Substitutions in a nanobody against a PaeR7I family restriction endonuclease

The target is a PaeR7I family type II restriction endonuclease from Mycobacterium avium.

Target sequence: GHAGTAHIPLPGFYRRAKNWDIVVTFERILVAAIECKSQVGSFGNNFNNRTEEAIGNAVDLWRGYEAGYVGNVRPWLGFVFVIEHAPNSTSIVRDQGTPVYRTDPVFDNSSYIDRYGILFDRLVRERLYDATCLVSTVKGEGIHDEPVPEVSTQNLTAAIAGRVAYIRGLM

Starting nanobody, numbered sequentially along the chain: QVQLAESGGGLVQPGGSLRLSCSASGGTSRLEKMGWYRQAPGKQRELVASIRLTQLRTTNYADSVKGRFTISRDNVEKRVYLEMNNLKPEDTAVYYCNAVARGTEYWGQGTQVTVSS

A model of the two together, with the target as the first chain:
Amino acid sequence: GHAGTAHIPLPGFYRRAKNWDIVVTFERILVAAIECKSQVGSFGNNFNNRTEEAIGNAVDLWRGYEAGYVGNVRPWLGFVFVIEHAPNSTSIVRDQGTPVYRTDPVFDNSSYIDRYGILFDRLVRERLYDATCLVSTVKGEGIHDEPVPEVSTQNLTAAIAGRVAYIRGLM
Amino acid sequence: QVQLAESGGGLVQPGGSLRLSCSASGGTSRLEKMGWYRQAPGKQRELVASIRLTQLRTTNYADSVKGRFTISRDNVEKRVYLEMNNLKPEDTAVYYCNAVARGTEYWGQGTQVTVSS
Repeated sequence: GHAGTAHIPLPGFYRRAKNWDIVVTFERILVAAIECKSQVGSFGNNFNNRTEEAIGNAVDLWRGYEAGYVGNVRPWLGFVFVIEHAPNSTSIVRDQGTPVYRTDPVFDNSSYIDRYGILFDRLVRERLYDATCLVSTVKGEGIHDEPVPEVSTQNLTAAIAGRVAYIRGLM
Repeated sequence: QVQLAESGGGLVQPGGSLRLSCSASGGTSRLEKMGWYRQAPGKQRELVASIRLTQLRTTNYADSVKGRFTISRDNVEKRVYLEMNNLKPEDTAVYYCNAVARGTEYWGQGTQVTVSS
């Protein structure tokens, strides 16, 4: 989002550059790049765009890394997503149309919160991100659900600190 | 190659309770969803409850069982439970455990639940 702490564009392969919301450097070495996004309402209208953005940002950065544009030390990539817990995000989505080809049954009887959970879990398992963190919130109450401890915000902070220590040891 | 084993079915009076259990074995480290479906004679198989095994452990219930049934998971033993309270004759069906991993769906053999009036 535009509220990020730094506007340091990172080069890609399929596009010239992209601003990540949080960019951590140490001695001019890229340590981490983290996207921070939220969704309040409009869950159906934005799901495809959020999915394409998450996949595309990672693929473009990794391909740029392979091409040598972000240095020779592998950066740590993260994605934090905060989604509103509301009737429209928790009810089963009524999909339009019947697909010609079968779809993955993991999406059967799923809400948009479920679909984001599937997406962010698979992004880590497919190694597009080193970690993802999905948090749901209720207006006026703050955090409704947090992920399992392995991907908590506290563990993301610890992972970044460990990366900095590792890179410092390379110097 | 995932195998699912159900238990806990039986005969119960209306208003009673049952607890179904389903254990998964084989390549279960990659399961993404587990749940319960049911099929009454002459009817199509329908979702009863499911639990997502992603970083948010969200649950989903059929409208007909909300407030009466609760799905939960035991991470240590890789089991899913269905607590069924305030049972009604309409809940009579064969209950099937279901699991999903990477585009593949797995089914148990089913356990009969009978609620007799």

All structures and binding outcomes here come from computer prediction, not measurement.

Round 1 combines K33->Y in the nanobody's CDR1 with L56->D and T58->R in CDR2. K33 hydrogen-bonds to the backbone of target D108, L56 rests against target L134 and D145 through P147, and T58 hydrogen-bonds to target D114. Predicted affinity falls sharply, and the variant cannot be placed reliably. An aspartate near hydrophobic and acidic residues is a plausible problem, but the three effects cannot be separated.

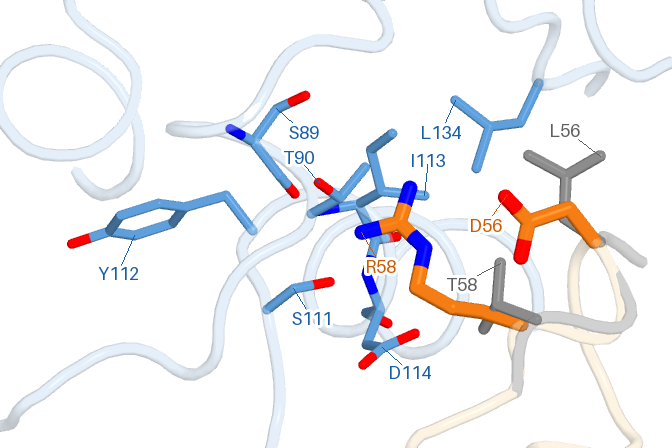
L56->D and T58->R overlaid on the earlier pose near target I113, D114 and L134, with old side chains gray, new ones orange and target residues blue. Dashes in these pictures mark polar contacts in a single prediction; the description keeps to bonds found in a majority of the models.

Round 2 tries K33->R, T54->I in CDR2 and G103->A in CDR3. K33 bonds to target D108, T54 lies against helical target residues G117 and D121, and the G103 backbone bonds to target R102 and D104. The modelled interaction is essentially unchanged. R33 bonds to the target's P105 backbone instead, I54 adds contact with I118, and A103 keeps the backbone bonds, while nanobody Q55 loses its backbone bond to target V148. Gains and losses may cancel, and the starting design stays.

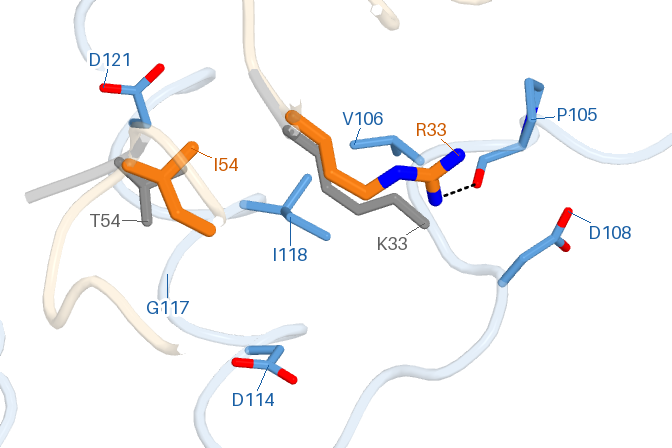
T54->I and K33->R with target P105, D108, G117, I118 and D121.

Round 3 makes Q55->L in CDR2. The glutamine hydrogen-bonds to target T132 and the backbones of L134 and V148, and touches C133, P147 and V151. The predicted effect is negative. Leucine contacts only target D121 and V148, so the likely cost is the lost hydrogen bonding to the target's strand.

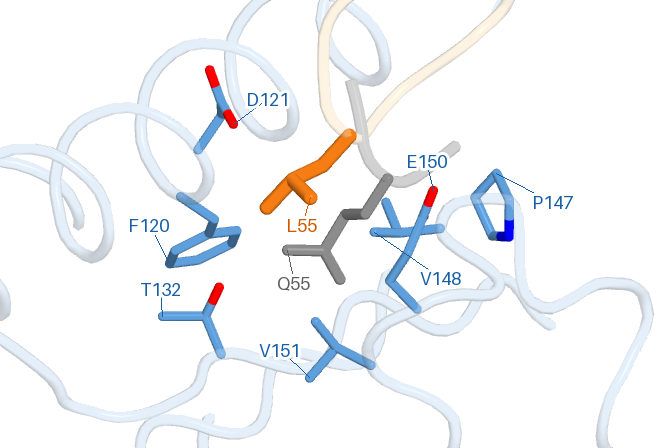
Q55->L with target D121, T132, V148 and V151.

Round 4 changes only T54->Y, where threonine touches target G117 and D121. The modelled interaction gets weaker. Tyrosine keeps both contacts and also reaches target V106 and I118, so the contacts do not explain the drop.

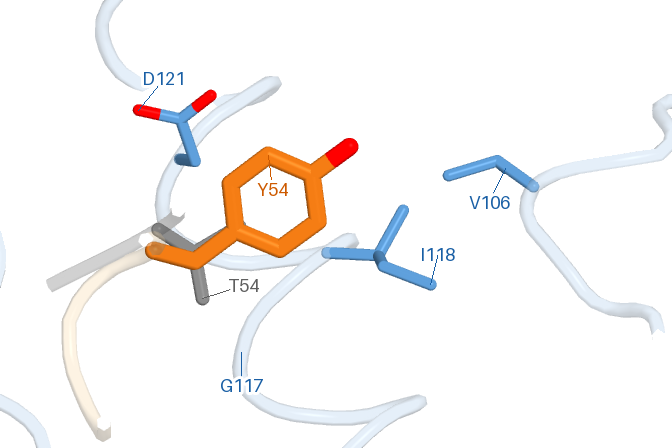
T54->Y with target V106, G117, I118 and D121.

Round 5 brings together E32->P in CDR1, T54->K and V100->M in CDR3. E32 forms a salt bridge with target R122 and touches V106, T54 meets the target helix, and V100 sits against target P105 and V106. Predicted affinity drops steeply, with no dependable complex to inspect. Proline cannot make the salt bridge and may distort CDR1, though either other substitution could contribute.

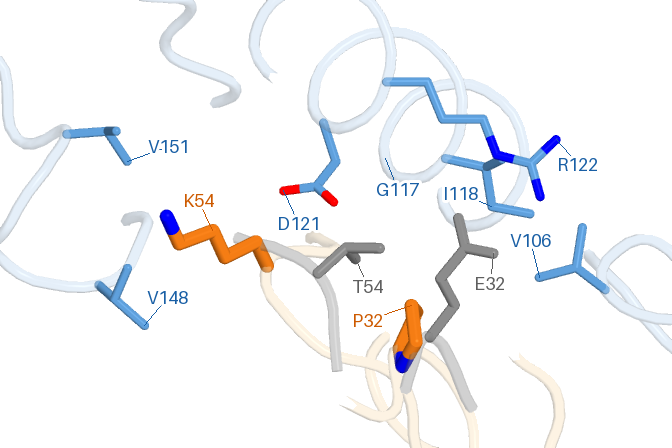
T54->K and E32->P overlaid on the earlier pose near target V106, D121 and R122.

Round 6 reverses a charge in CDR3 with E105->R. The glutamate touches target P105 and lies near the similarly charged D108. Predicted affinity holds steady, and the substitution is not kept. Arginine retains the proline contact and forms a salt bridge with target D108. Such a pair may be worth little if water competes for both charges.

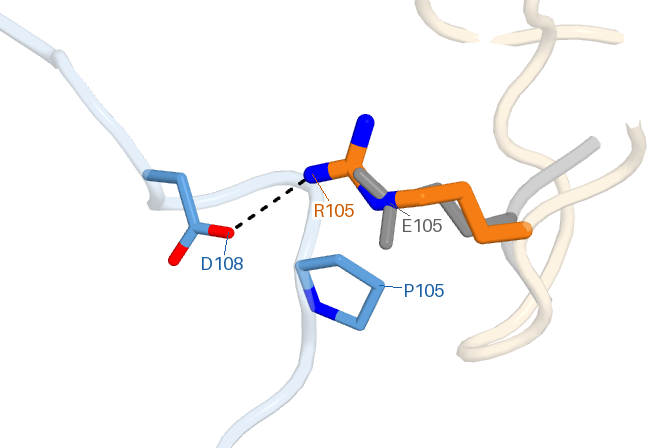
E105->R with target P105 and D108.

Round 7 tests Q55->V, replacing the glutamine that bonds to target T132, L134 and V148. The modelled interaction weakens. Valine keeps the V148 backbone bond and touches target G117, F120, D121, L134 and V151, but loses the bonds to the strand. As with leucine, nonpolar contact apparently cannot replace them.

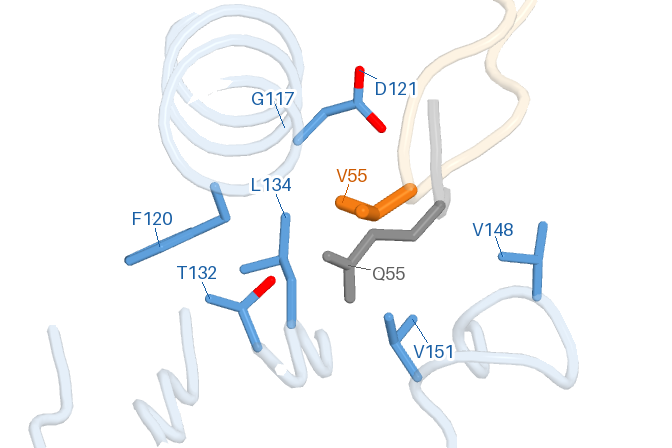
Q55->V with target F120, T132, L134, V148 and V151.

Round 8 makes V100->R, at the valine resting on target P105 and V106. The predicted effect is strongly negative, and the model finds no trustworthy binding arrangement. A long, charged side chain probably suits this nonpolar spot poorly, despite the target's nearby aspartates.

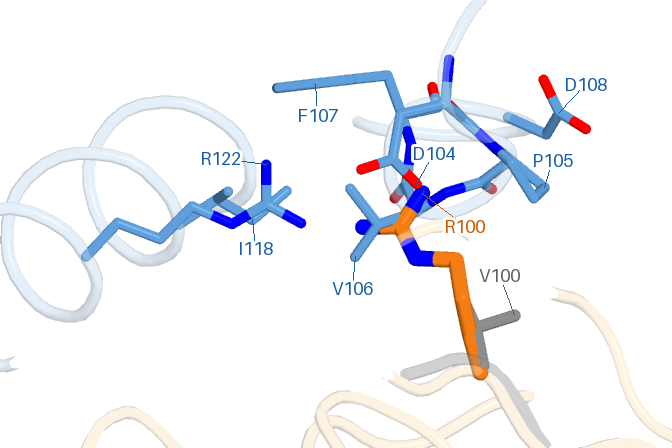
V100->R overlaid on the earlier pose near target D104, P105, V106 and D108.

Round 9 tries R30->Y in CDR1. The arginine lies against target R125, putting positive charges together. Predicted affinity rises, and this becomes the best design so far. Tyrosine still contacts R125 but is neutral, so relief of repulsion is the likely reason.

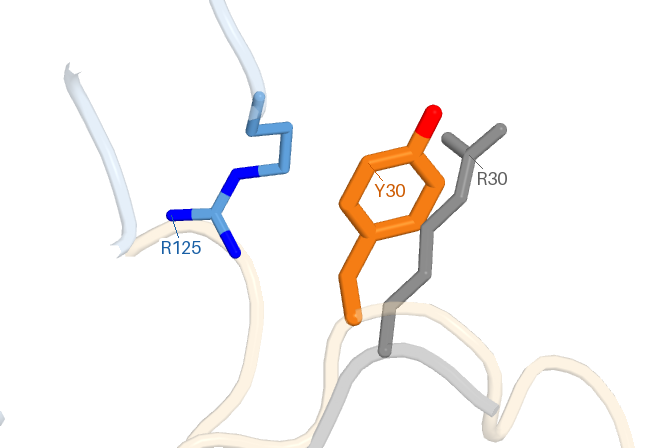
R30->Y with target R125.

Round 10 adds R52->L in CDR2. The arginine forms a salt bridge with target D114, touches S110, and hydrogen-bonds to the backbones of V106, D108 and N109. The modelled interaction gets stronger, and L52 is carried forward with Y30. Leucine gives up those polar bonds and settles against target D114 and I118, while nanobody K33 gains contact and a backbone hydrogen bond with target V106. Burying arginine may have cost more in lost hydration than its bonds repaid.

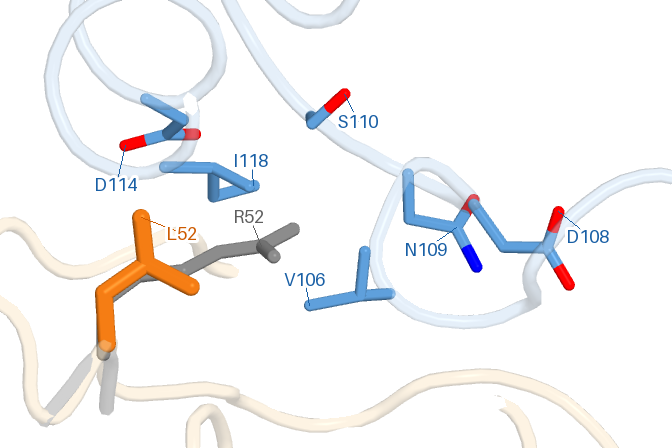
R52->L with target V106, D108, N109, D114 and I118.

Round 11 combines E32->Q, V100->L and G103->Y. E32 pairs with target R122, touches V106 and lies near acidic D104; V100 touches target P105 and V106; and the G103 backbone bonds to target R102. Against the best design so far, predicted affinity falls. Q32 hydrogen-bonds to target I118, D121 and R122, L100 keeps the valine's partners, and Y103 moves its backbone bond to target D104. The lost salt bridge or the added CDR3 bulk could be responsible, but neither is isolated.

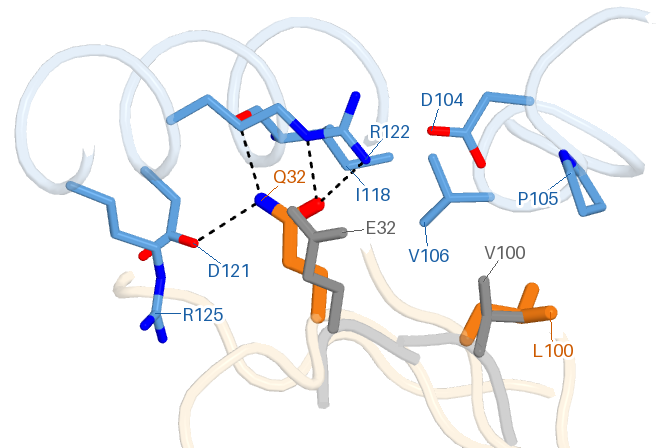
E32->Q and V100->L with target P105, V106, I118, D121 and R122.

Round 12 makes L56->Y along with A101->G and R102->G in CDR3. L56 touches target L134 and D145 through P147, while the two CDR3 residues have no consistent target contact. The predicted effect is positive, and all three join the best design so far.

Y56 lies against target G117, F120, L134 and P147, and hydrogen-bonds to T132 and the backbone from T132 through L134. It now supplies the kind of strand bonding that nanobody Q55 made originally, and Q55 sits at target D121 and V151. A ring with a hydroxyl seems well matched to a nonpolar patch edged by backbone groups. Still, the glycines, which make no steady contact either, could help by changing CDR3's shape, so tyrosine cannot take sole credit.

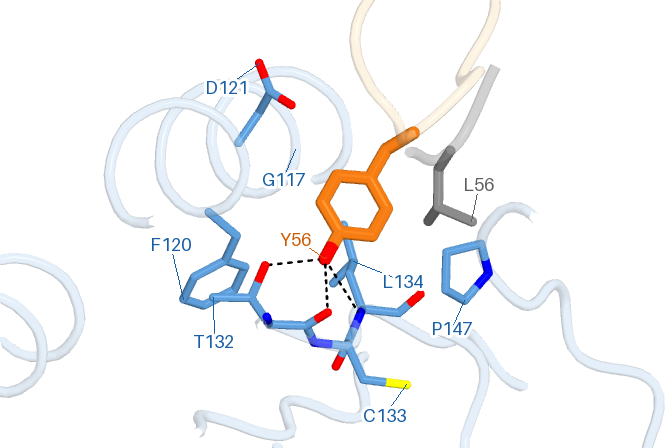
L56->Y with target F120, T132, C133, L134 and P147.

Round 13 tests K33->R alone. The lysine touches target V106 and bonds to the backbones of V106 and D108. There is no appreciable change in predicted affinity, so lysine stays. Arginine makes the same contacts, suggesting that either long, positive side chain can serve this loop.

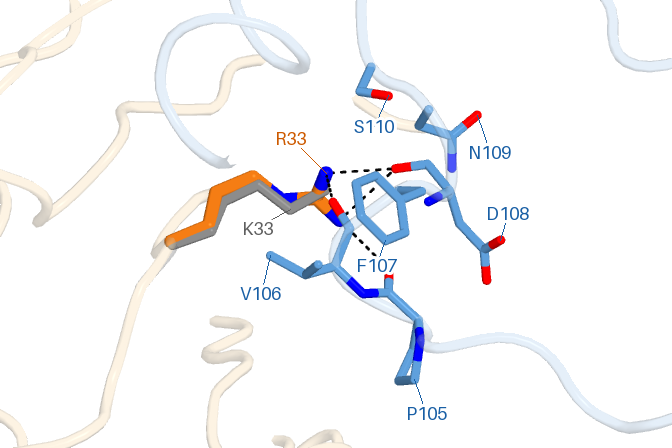
K33->R with target V106 and D108.

Round 14 joins K33->R with L52->F and Q55->E. K33 bonds to the target's V106 and D108 backbones, L52 touches target D114, G117 and I118, and Q55 bonds to target D121 and touches V151. The modelled interaction comes out weaker. R33 keeps its bonds and adds one to target P105, F52 loses G117, and E55 loses the glutamine's contacts and lies near target E150. Nanobody Y56 also loses its bond to the target's L134 backbone. Since R33 alone is neutral, suspicion falls on charge repulsion at 55 or bulk at 52.

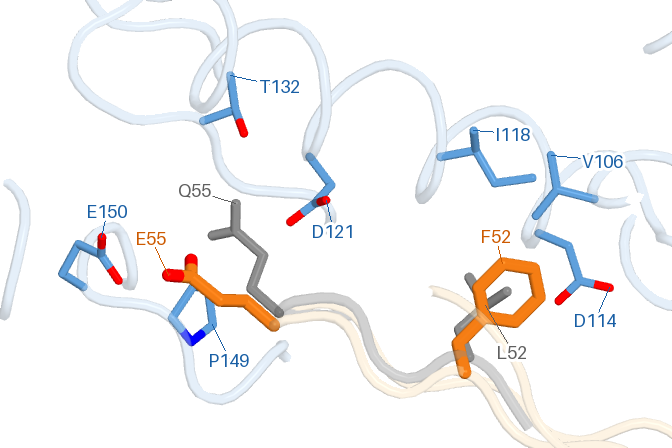
Q55->E and L52->F with target D114, I118, D121 and E150.

Round 15 makes K33->S, shortening the side chain that bonds to the target's V106 and D108 backbones. Predicted affinity declines. Serine only grazes V106 and is presumably too short to make the bonds that lysine and arginine share.

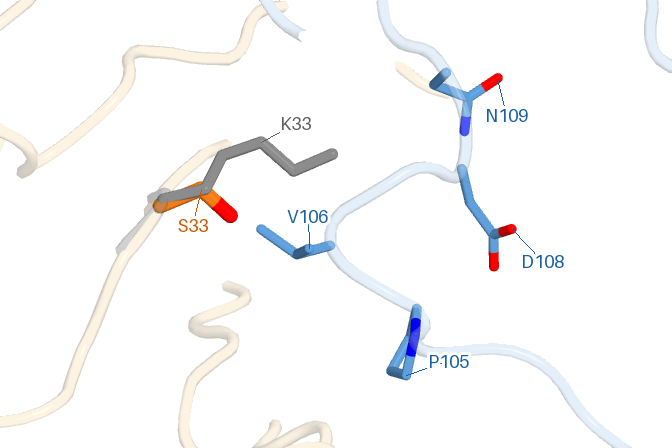
K33->S with target V106 and D108.

Round 16 tries Y30->F, removing the hydroxyl from a tyrosine that now only brushes target R125. The predicted effect is neutral, and tyrosine stays. Phenylalanine has no persistent target contact, which supports the idea that the earlier gain came from removing arginine's charge.

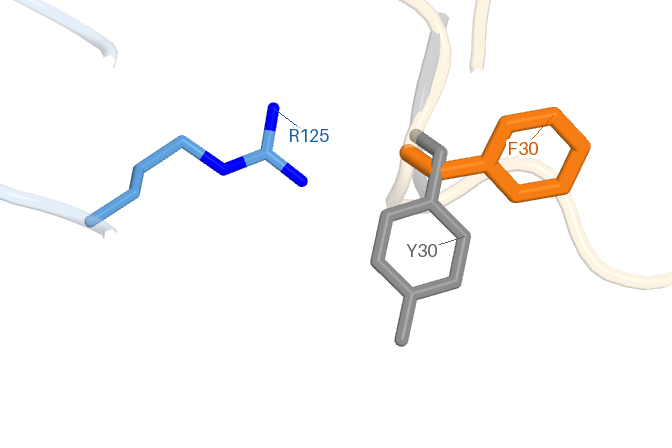
Y30->F with target R125.

The best design overall comes from round 12 and carries R30->Y, R52->L, L56->Y, A101->G and R102->G. Its predicted affinity is far higher than the starting design's, and its interface is modelled with confidence.

Final sequence: QVQLAESGGGLVQPGGSLRLSCSASGGTSYLEKMGWYRQAPGKQRELVASILLTQYRTTNYADSVKGRFTISRDNVEKRVYLEMNNLKPEDTAVYYCNAVGGGTEYWGQGTQVTVSS

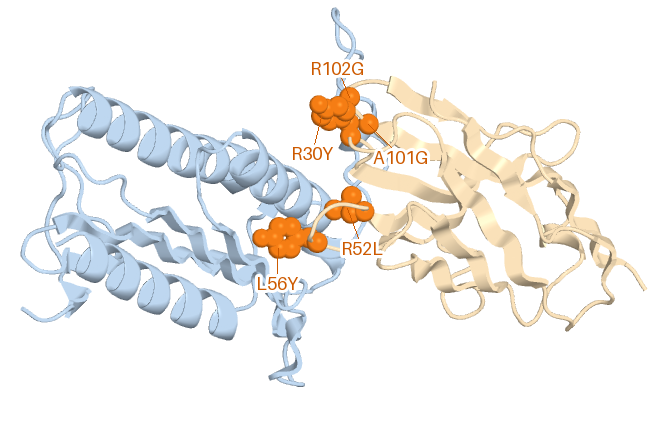
The final complex, with the target pale blue, the nanobody pale orange and side chains that differ from the start as orange spheres.

The predictions favor a binder whose CDR2 covers the target's D114 to D121 helix and neighboring strand. That means leucine at nanobody position 52 against target I118, and a neutral, polar glutamine at 55. Tyrosine at 56 bridges target F120 and the T132 to L134 strand, though it is only tested alongside the CDR3 glycines. Along the target's P105 to D108 stretch, the models prefer lysine or arginine at nanobody position 33 and a compact nonpolar valine at 100. Position 30 does better uncharged. Nanobody E32 and T58 retain their polar contacts with target R122 and D114, though neither is tested alone.

The predictions argue against arginine at nanobody positions 30, 52 and 100, serine at 33, tyrosine at 54, and leucine or valine at 55. Acidic residues at 55 and 56 are also suspect, on evidence from combinations only. Extra contacts or salt bridges alone do not reliably raise predicted affinity against this target.